# Mutating a minibinder against NAD(P)H-hydrate epimerase

The target is NAD(P)H-hydrate epimerase from *Rhodobacter capsulatus*.

Target sequence: MTEILTSDDMRSLERAAIASGRASGLELMERAGAAVVEAIAEAWPDIRPPAVALRHAMILCGPGNNGGDGFVVARLLRRRGWKVTLYLYGEADRLPPDARANHDRWRRIGTIAPLPAAPDFSSADLVVDALFGLGLTRPLTGFGPIFAALASAGRPVLAIDLPSGRDADARADAAGWPSAPCSLAVTFHREKPAHAQLRAEGIGVIVKPIGL

Starting binder: KRKLTSEELDEFDVLRHKSGGSEELSKAFSDAFGEELYFYVKNDDKEEAEKYKKKFLELVEKLK

In silico complex, binder last:
Amino acid sequence: MTEILTSDDMRSLERAAIASGRASGLELMERAGAAVVEAIAEAWPDIRPPAVALRHAMILCGPGNNGGDGFVVARLLRRRGWKVTLYLYGEADRLPPDARANHDRWRRIGTIAPLPAAPDFSSADLVVDALFGLGLTRPLTGFGPIFAALASAGRPVLAIDLPSGRDADARADAAGWPSAPCSLAVTFHREKPAHAQLRAEGIGVIVKPIGL
Amino acid sequence: KRKLTSEELDEFDVLRHKSGGSEELSKAFSDAFGEELYFYVKNDDKEEAEKYKKKFLELVEKLK
């Protein structure tokens, strides 16, 4: 049961679970965000020292369901006492329904700022890359300054699913696409073809169950 | 100890956010529900913070 799933196989499995009533999309998103928070505590236990200042997570939410997972992470970290700075790339009114629901839940206890062209990550104890996950079909354009800022800051970066910009299926025509720096990728249910490449590059990969 | 629903947890999150949090709120919550809460950054409007601290504690009593 250590199969690797393509992005299409993963989507089909999630749809089947939703169609059968085993889980709703919101339940799967909640489980994914909770699994990321669990992975943070496992990977960086020292990030949680008692301190005068709160631990600070900066979360980069994209315009799709990967960003939805980011909103769940934000809410759950805030509940655990983190300071959270959350940036949204794209428009809130264009978010898919489950991501929009979690956007709205976050807004009750936090703020959302537009993603700057070159953010300053120097205050972050952790950056969560929730920009793009499994569904990317073309190279990202315009993210060079953001990825350079991430690299320059030298902070831990956790990617939800994949570092943003990677092709989940590791297709040959996606070689060399620009992608975010990454310390750890957290993916759900099964690895995707790209995760073997990440491990070969020395990037950590954690696979979390979400009840599929 | 009573298990809180997602909606109840969200309401506590909102009241804690508006109050700015405190050790008193964290202890009351933990004593009643067995879950740990951590401090939030304080609200600079002290009258508003006290209002929502009271609402938080009232909700603890209602639900415990």

Every structure and binding outcome here is a computed prediction, untested by experiment.

## 1. D13E and H17A

Q: How does predicted binding shift, if at all, with D13E and H17A in the binder's first helix?

A: It shifts sharply downward. In the starting design, our first reference, D13 forms a salt bridge with target R79, both residues rest against target I109, and H17 hydrogen-bonds to that residue's backbone. The mutant cannot be placed reliably, and this pair alone cannot tell us which mutation is responsible.

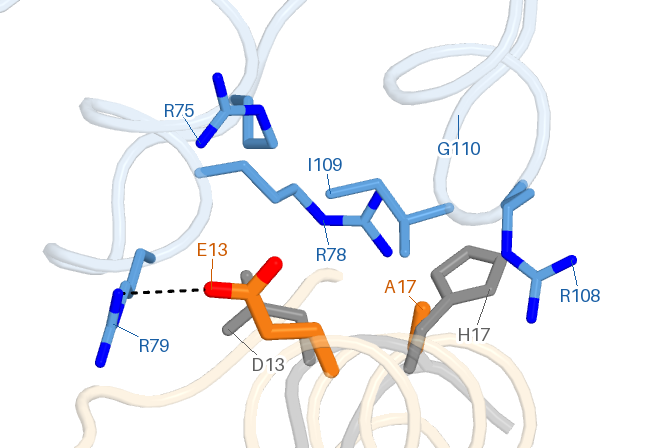
D13E and H17A, with old side chains gray, new ones orange, and target residues, including R79 and I109, blue. Only one of the repeated predictions is pictured each time, with dashes for its possible hydrogen bonds; the text goes by what most predictions agree on, which may be fewer bonds.

## 2. D10E and Y40A

Q: How does the mutant with D10E and Y40A compare with the reference in predicted affinity?

A: It falls far short. Binder D10, in the first helix, pairs with target R79 and R105, while loop residue Y40 only grazes target L54 and R78. No dependable binding mode remains. Lengthening the acid may upset both salt bridges, although Y40A could contribute.

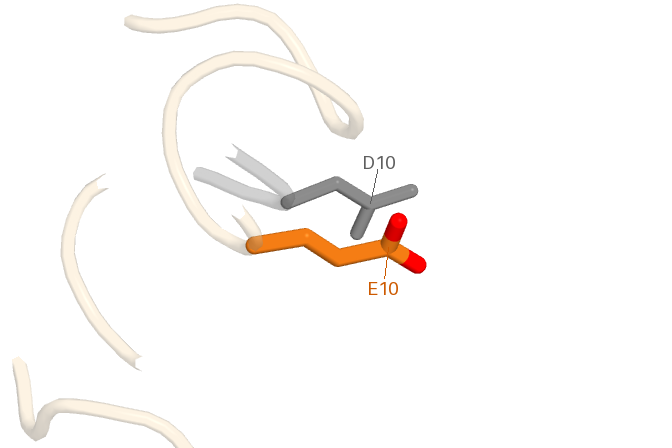
D10E, with the old binder overlaid on the new pose and no target residue near enough to draw.

## 3. D13E

Q: Does D13E alone favour or disfavour modelled binding?

A: It strongly disfavours it. The contacts of D13 with target R79 and I109 give way to an uncertain placement. Glutamate keeps the charge but adds a methylene group, so this site probably depends on the reach of the acid.

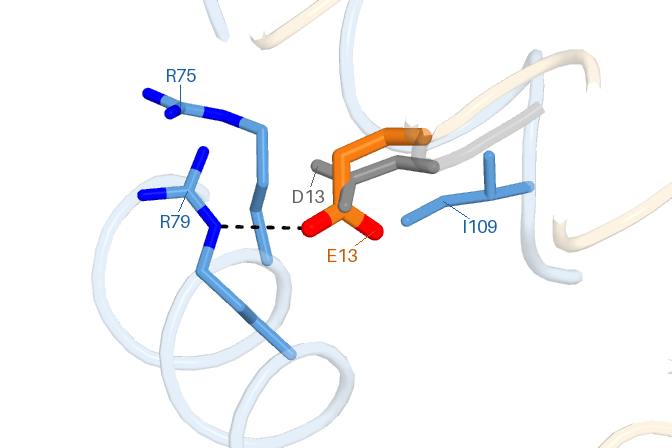
D13E beside target R75, R79 and I109.

## 4. R16Q

Q: Which way, if any, does R16Q move predicted binding?

A: It moves upward, and this mutant becomes the reference. R16, in the binder's first helix, presses against target R79, bringing two positive charges together. Neutral Q16 has no lasting target contact, so relief of repulsion is the likely benefit. The binder's loop also engages: E36 forms a salt bridge with target R80, Y38 makes a backbone-to-backbone hydrogen bond with target R79, and F39 meets target I109.

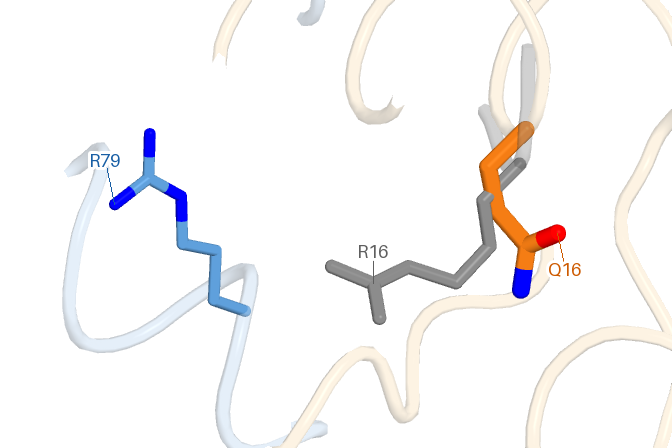
R16Q beside target R79.

## 5. E36D and Y38D

Q: Where does the mutant with E36D and Y38D stand against the reference in expected affinity?

A: It falls short. The shorter D36 loses the salt bridge to target R80 and only brushes target R79, while D38 keeps the backbone bond to R79. Binder F39 leaves target I109, and binder H17 regains its hydrogen bond there. The effects of the two loop mutations cannot be separated.

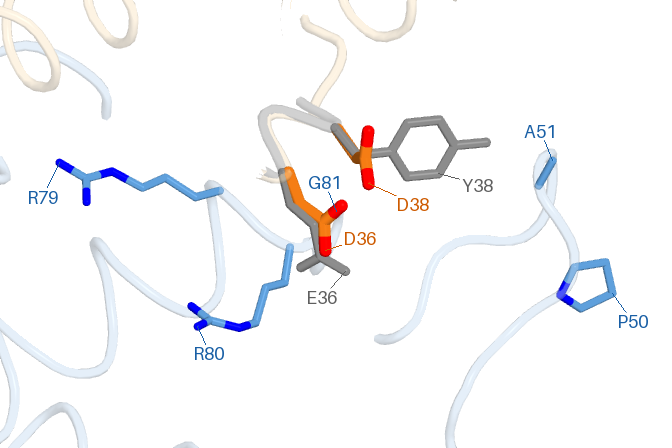
E36D and Y38D near target R79, R80 and G81.

## 6. Y38F

Q: Is Y38F predicted to favour or disfavour binding?

A: It does neither appreciably, so the reference stays. Without the hydroxyl, F38 retains the backbone bond to target R79 and adds one to target G81. Binder E36 gains a salt bridge with target R48, while binder F39 loses its packing against target I109. The hydroxyl appears dispensable.

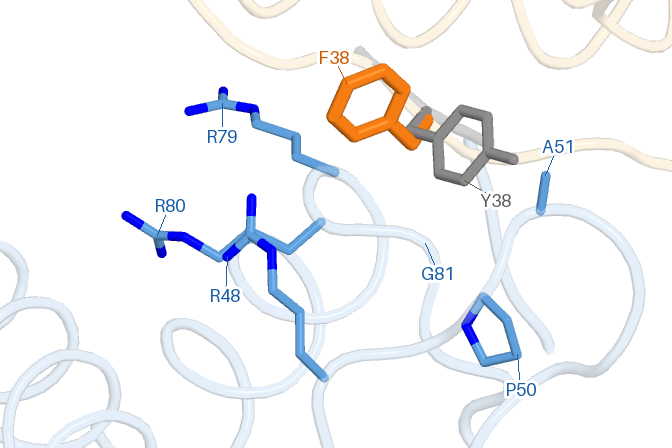
Y38F with target R48, R79, R80 and G81.

## 7. V14W and H17I

Q: What shift, if any, do V14W and H17I bring to computed binding?

A: They bring a large downward shift. In the reference's first helix, V14 lies against target R108 and H17 against target I109, but the mutant finds no convincing position. Tryptophan may be too bulky, or branched isoleucine may fit poorly; neither is tested alone.

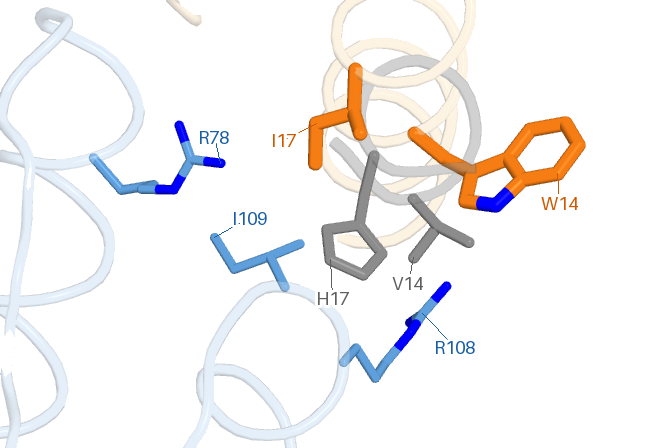
V14W and H17I with target R78, R108 and I109.

## 8. Y38E

Q: How does the Y38E mutant measure up to the reference in predicted affinity?

A: It falls far below it. Binder Y38 holds target R79 backbone to backbone, whereas the mutant has no trustworthy placement. Glutamate has the same backbone atoms to offer, so that contact does not explain the loss.

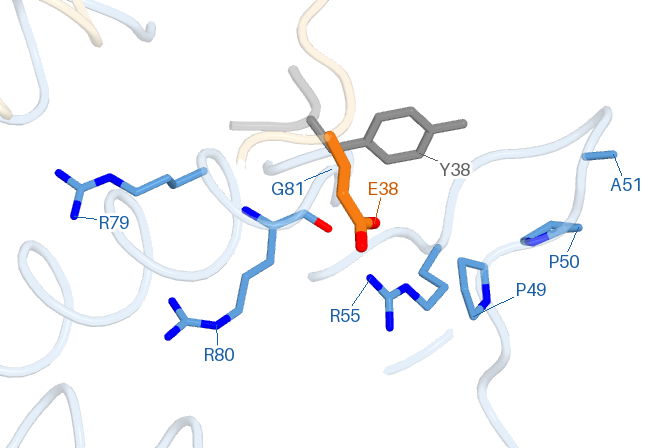
Y38E near target P50, A51, R79 and R80.

## 9. S6P and Y38F

Q: Do S6P and Y38F together help or hinder modelled binding?

A: They hinder it. S6, early in the first helix, hydrogen-bonds to target R105, which P6 only skims. F38 keeps the backbone bond to target R79, adds one to G81 and leans on A51. Binder E11 gains a salt bridge with target R108, binder H17 bonds to target R78 and I109, and binder F39 leaves I109. Since Y38F alone is neutral, suspicion falls on proline, which may alter the start of the helix.

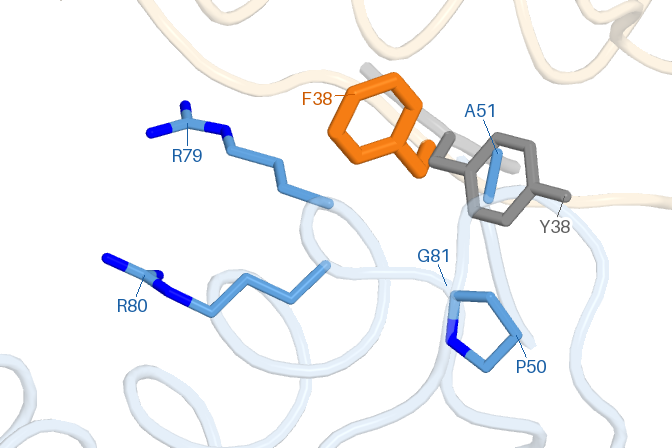
Y38F with target A51, R79 and G81.

## 10. D10E and D13R

Q: How, if at all, does predicted binding change with D10E and D13R?

A: It drops steeply, leaving no credible docking. In the reference, both aspartates pair with target R79, and D10 also reaches target R105. Arginine at position 13 brings extra length and a positive charge to this basic patch, a plausible cause, though D10E may share the blame.

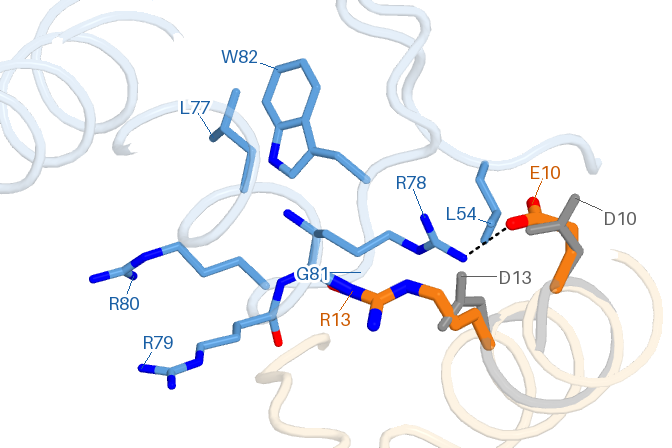
D10E and D13R, with the old binder overlaid on the new pose, near target R78, R79 and R80.

## 11. H17A

Q: How does the H17A mutant compare with the reference in computed affinity?

A: It matches the reference closely and is not carried forward. A17 still sits against target I109, so the histidine ring seems unnecessary. Three other contacts vanish at little apparent cost: binder S6 with target R105, binder E36's salt bridge with target R80, and binder F39 with target I109.

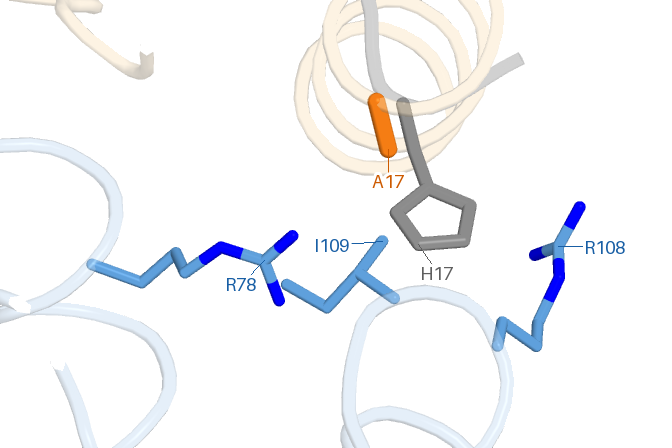
H17A with target R78, R108 and I109.

## 12. Y38E and V41T

Q: Are Y38E and V41T together expected to favour or disfavour binding?

A: They favour it, and both join R16Q in the reference. E38 preserves the backbone bond to target R79, T41 grazes target R78 just as valine does, and binder F39 loses contact with target I109. Because Y38E alone does so poorly, V41T evidently makes the difference alongside it, though the contacts do not show why. A mutation's effect can depend on its neighbours.

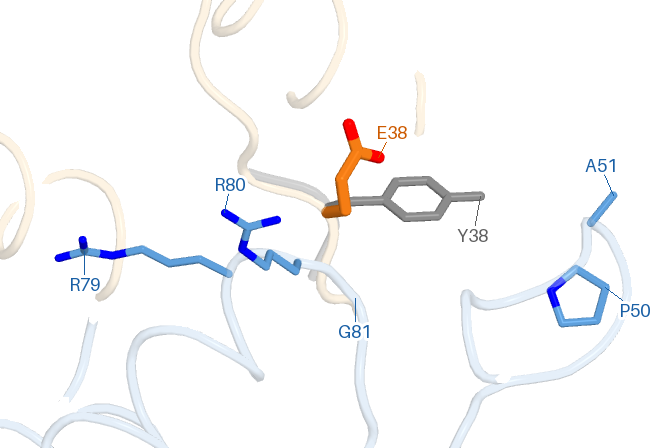
Y38E beside target R79, R80 and G81.

## 13. H17F and F39M

Q: Does predicted binding shift with H17F and F39M, and in which direction?

A: It shifts slightly upward, and both mutations enter the reference. F17 takes over histidine's packing against target I109. In the loop, F39 lies against target R78 and R79, whereas M39 contacts R78 and I109. A nonpolar ring and a flexible methionine may cover the isoleucine a little better, but neither earns the credit alone.

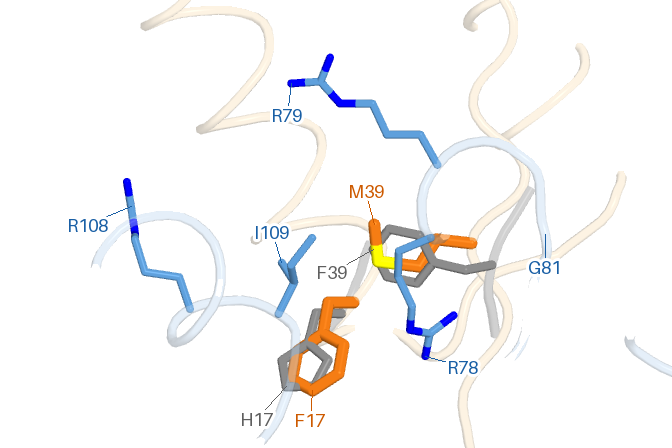
H17F and F39M with target R78, R79 and I109.

## 14. D10Y and F17D

Q: How does the mutant with D10Y and F17D fare against the reference in modelled affinity?

A: It trails far behind, with no reliable bound arrangement. Tyrosine cannot replace the salt bridges from binder D10 to target R79 and R105, and aspartate puts a charge where F17 covers the hydrophobic target I109. Either change could account for the loss.

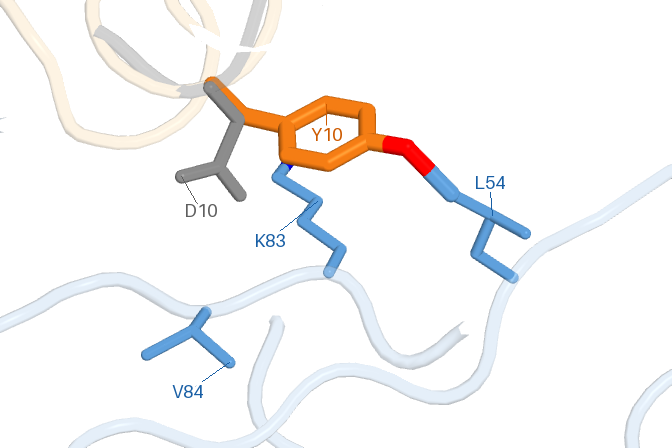
D10Y, with the old binder overlaid on the new pose, near target L54, K83 and V84.

## 15. D13Y

Q: Does D13Y work for or against predicted binding?

A: It works strongly against it. Binder D13 nestles against target R79 and I109 and pairs with the arginine's charge, while the tyrosine mutant cannot be positioned with confidence. Together with the glutamate and arginine mutants, this suggests that position 13 needs a short acid.

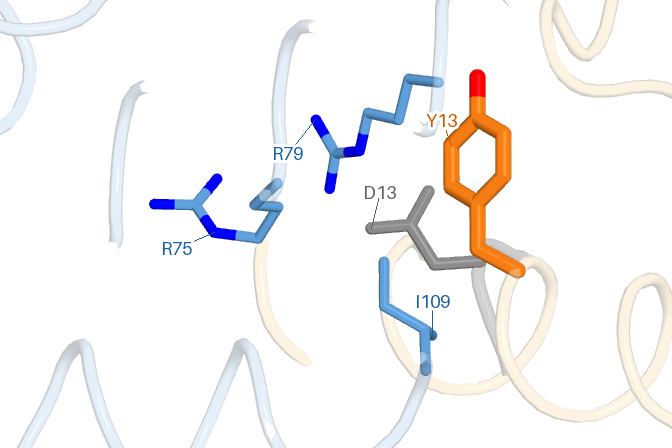
D13Y beside target R75, R79 and I109.

## 16. S6Y and Y40Q

Q: What happens to expected binding with S6Y and Y40Q?

A: It shifts downward, so neither mutation is kept. In this reference S6 only brushes target R105, and Y6 settles against target E30 instead. Q40 retains Y40's backbone hydrogen bond to target R78 and adds contact with target G81. Binder E38 meets target P50, while binder E36 leaves target R80. These exchanges offer no clear cause for the decline.

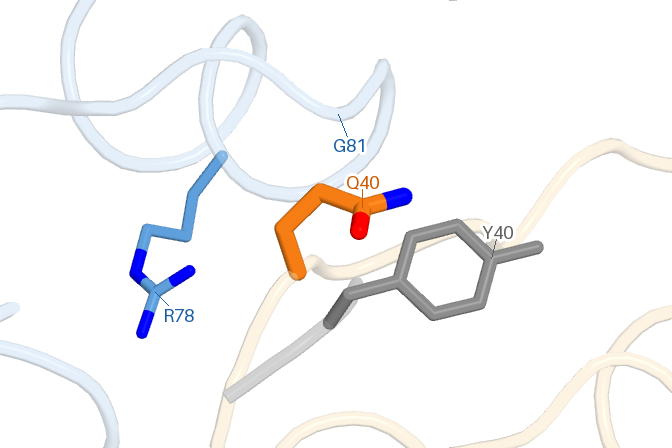
Y40Q with target R78 and G81.

## The final design and what the target wants

The best design is mutant 13, carrying R16Q, H17F, Y38E, F39M and V41T. It is predicted to bind far better than the start, with moderate confidence in its interface.

Final binder: KRKLTSEELDEFDVLQFKSGGSEELSKAFSDAFGEELEMYTKNDDKEEAEKYKKKFLELVEKLK

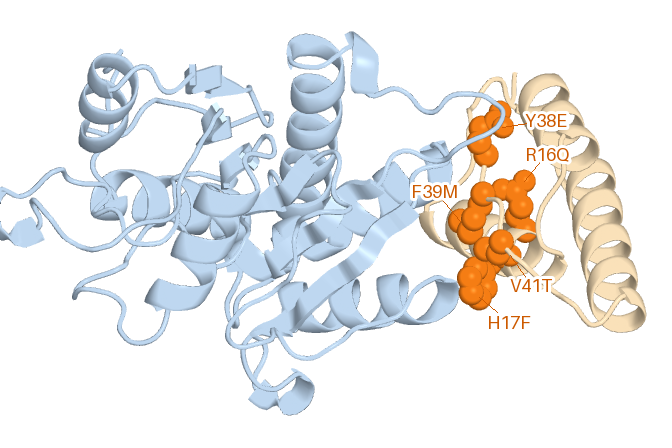
The final complex, with the target pale blue, the binder pale orange, and side chains that differ from the start as orange spheres.

The predictions favour a binder that meets this arginine-rich surface with precisely placed acids: D10 for target R79 and R105, and D13 for target R79. The case for aspartate is firmest at position 13, since position 10 changes only in pairs. At binder position 16, neutral glutamine is preferred to arginine.

They also favour nonpolar packing, with binder V14 against target R108 and binder F17 and M39 around target I109, although alanine is tolerated at 17. In the binder's loop, E36 and L37 rest on target R80 and R79, while positions 38 and 40 make backbone hydrogen bonds with target R79 and R78. Tyrosine and phenylalanine both serve at 38, and glutamate is favoured there only alongside T41.

The changes to avoid, on these predictions, are lengthening or replacing the two aspartates, placing positive charge beside target R79 and, less certainly, putting proline or tyrosine at binder position 6, great bulk at 14 or an acid at 17.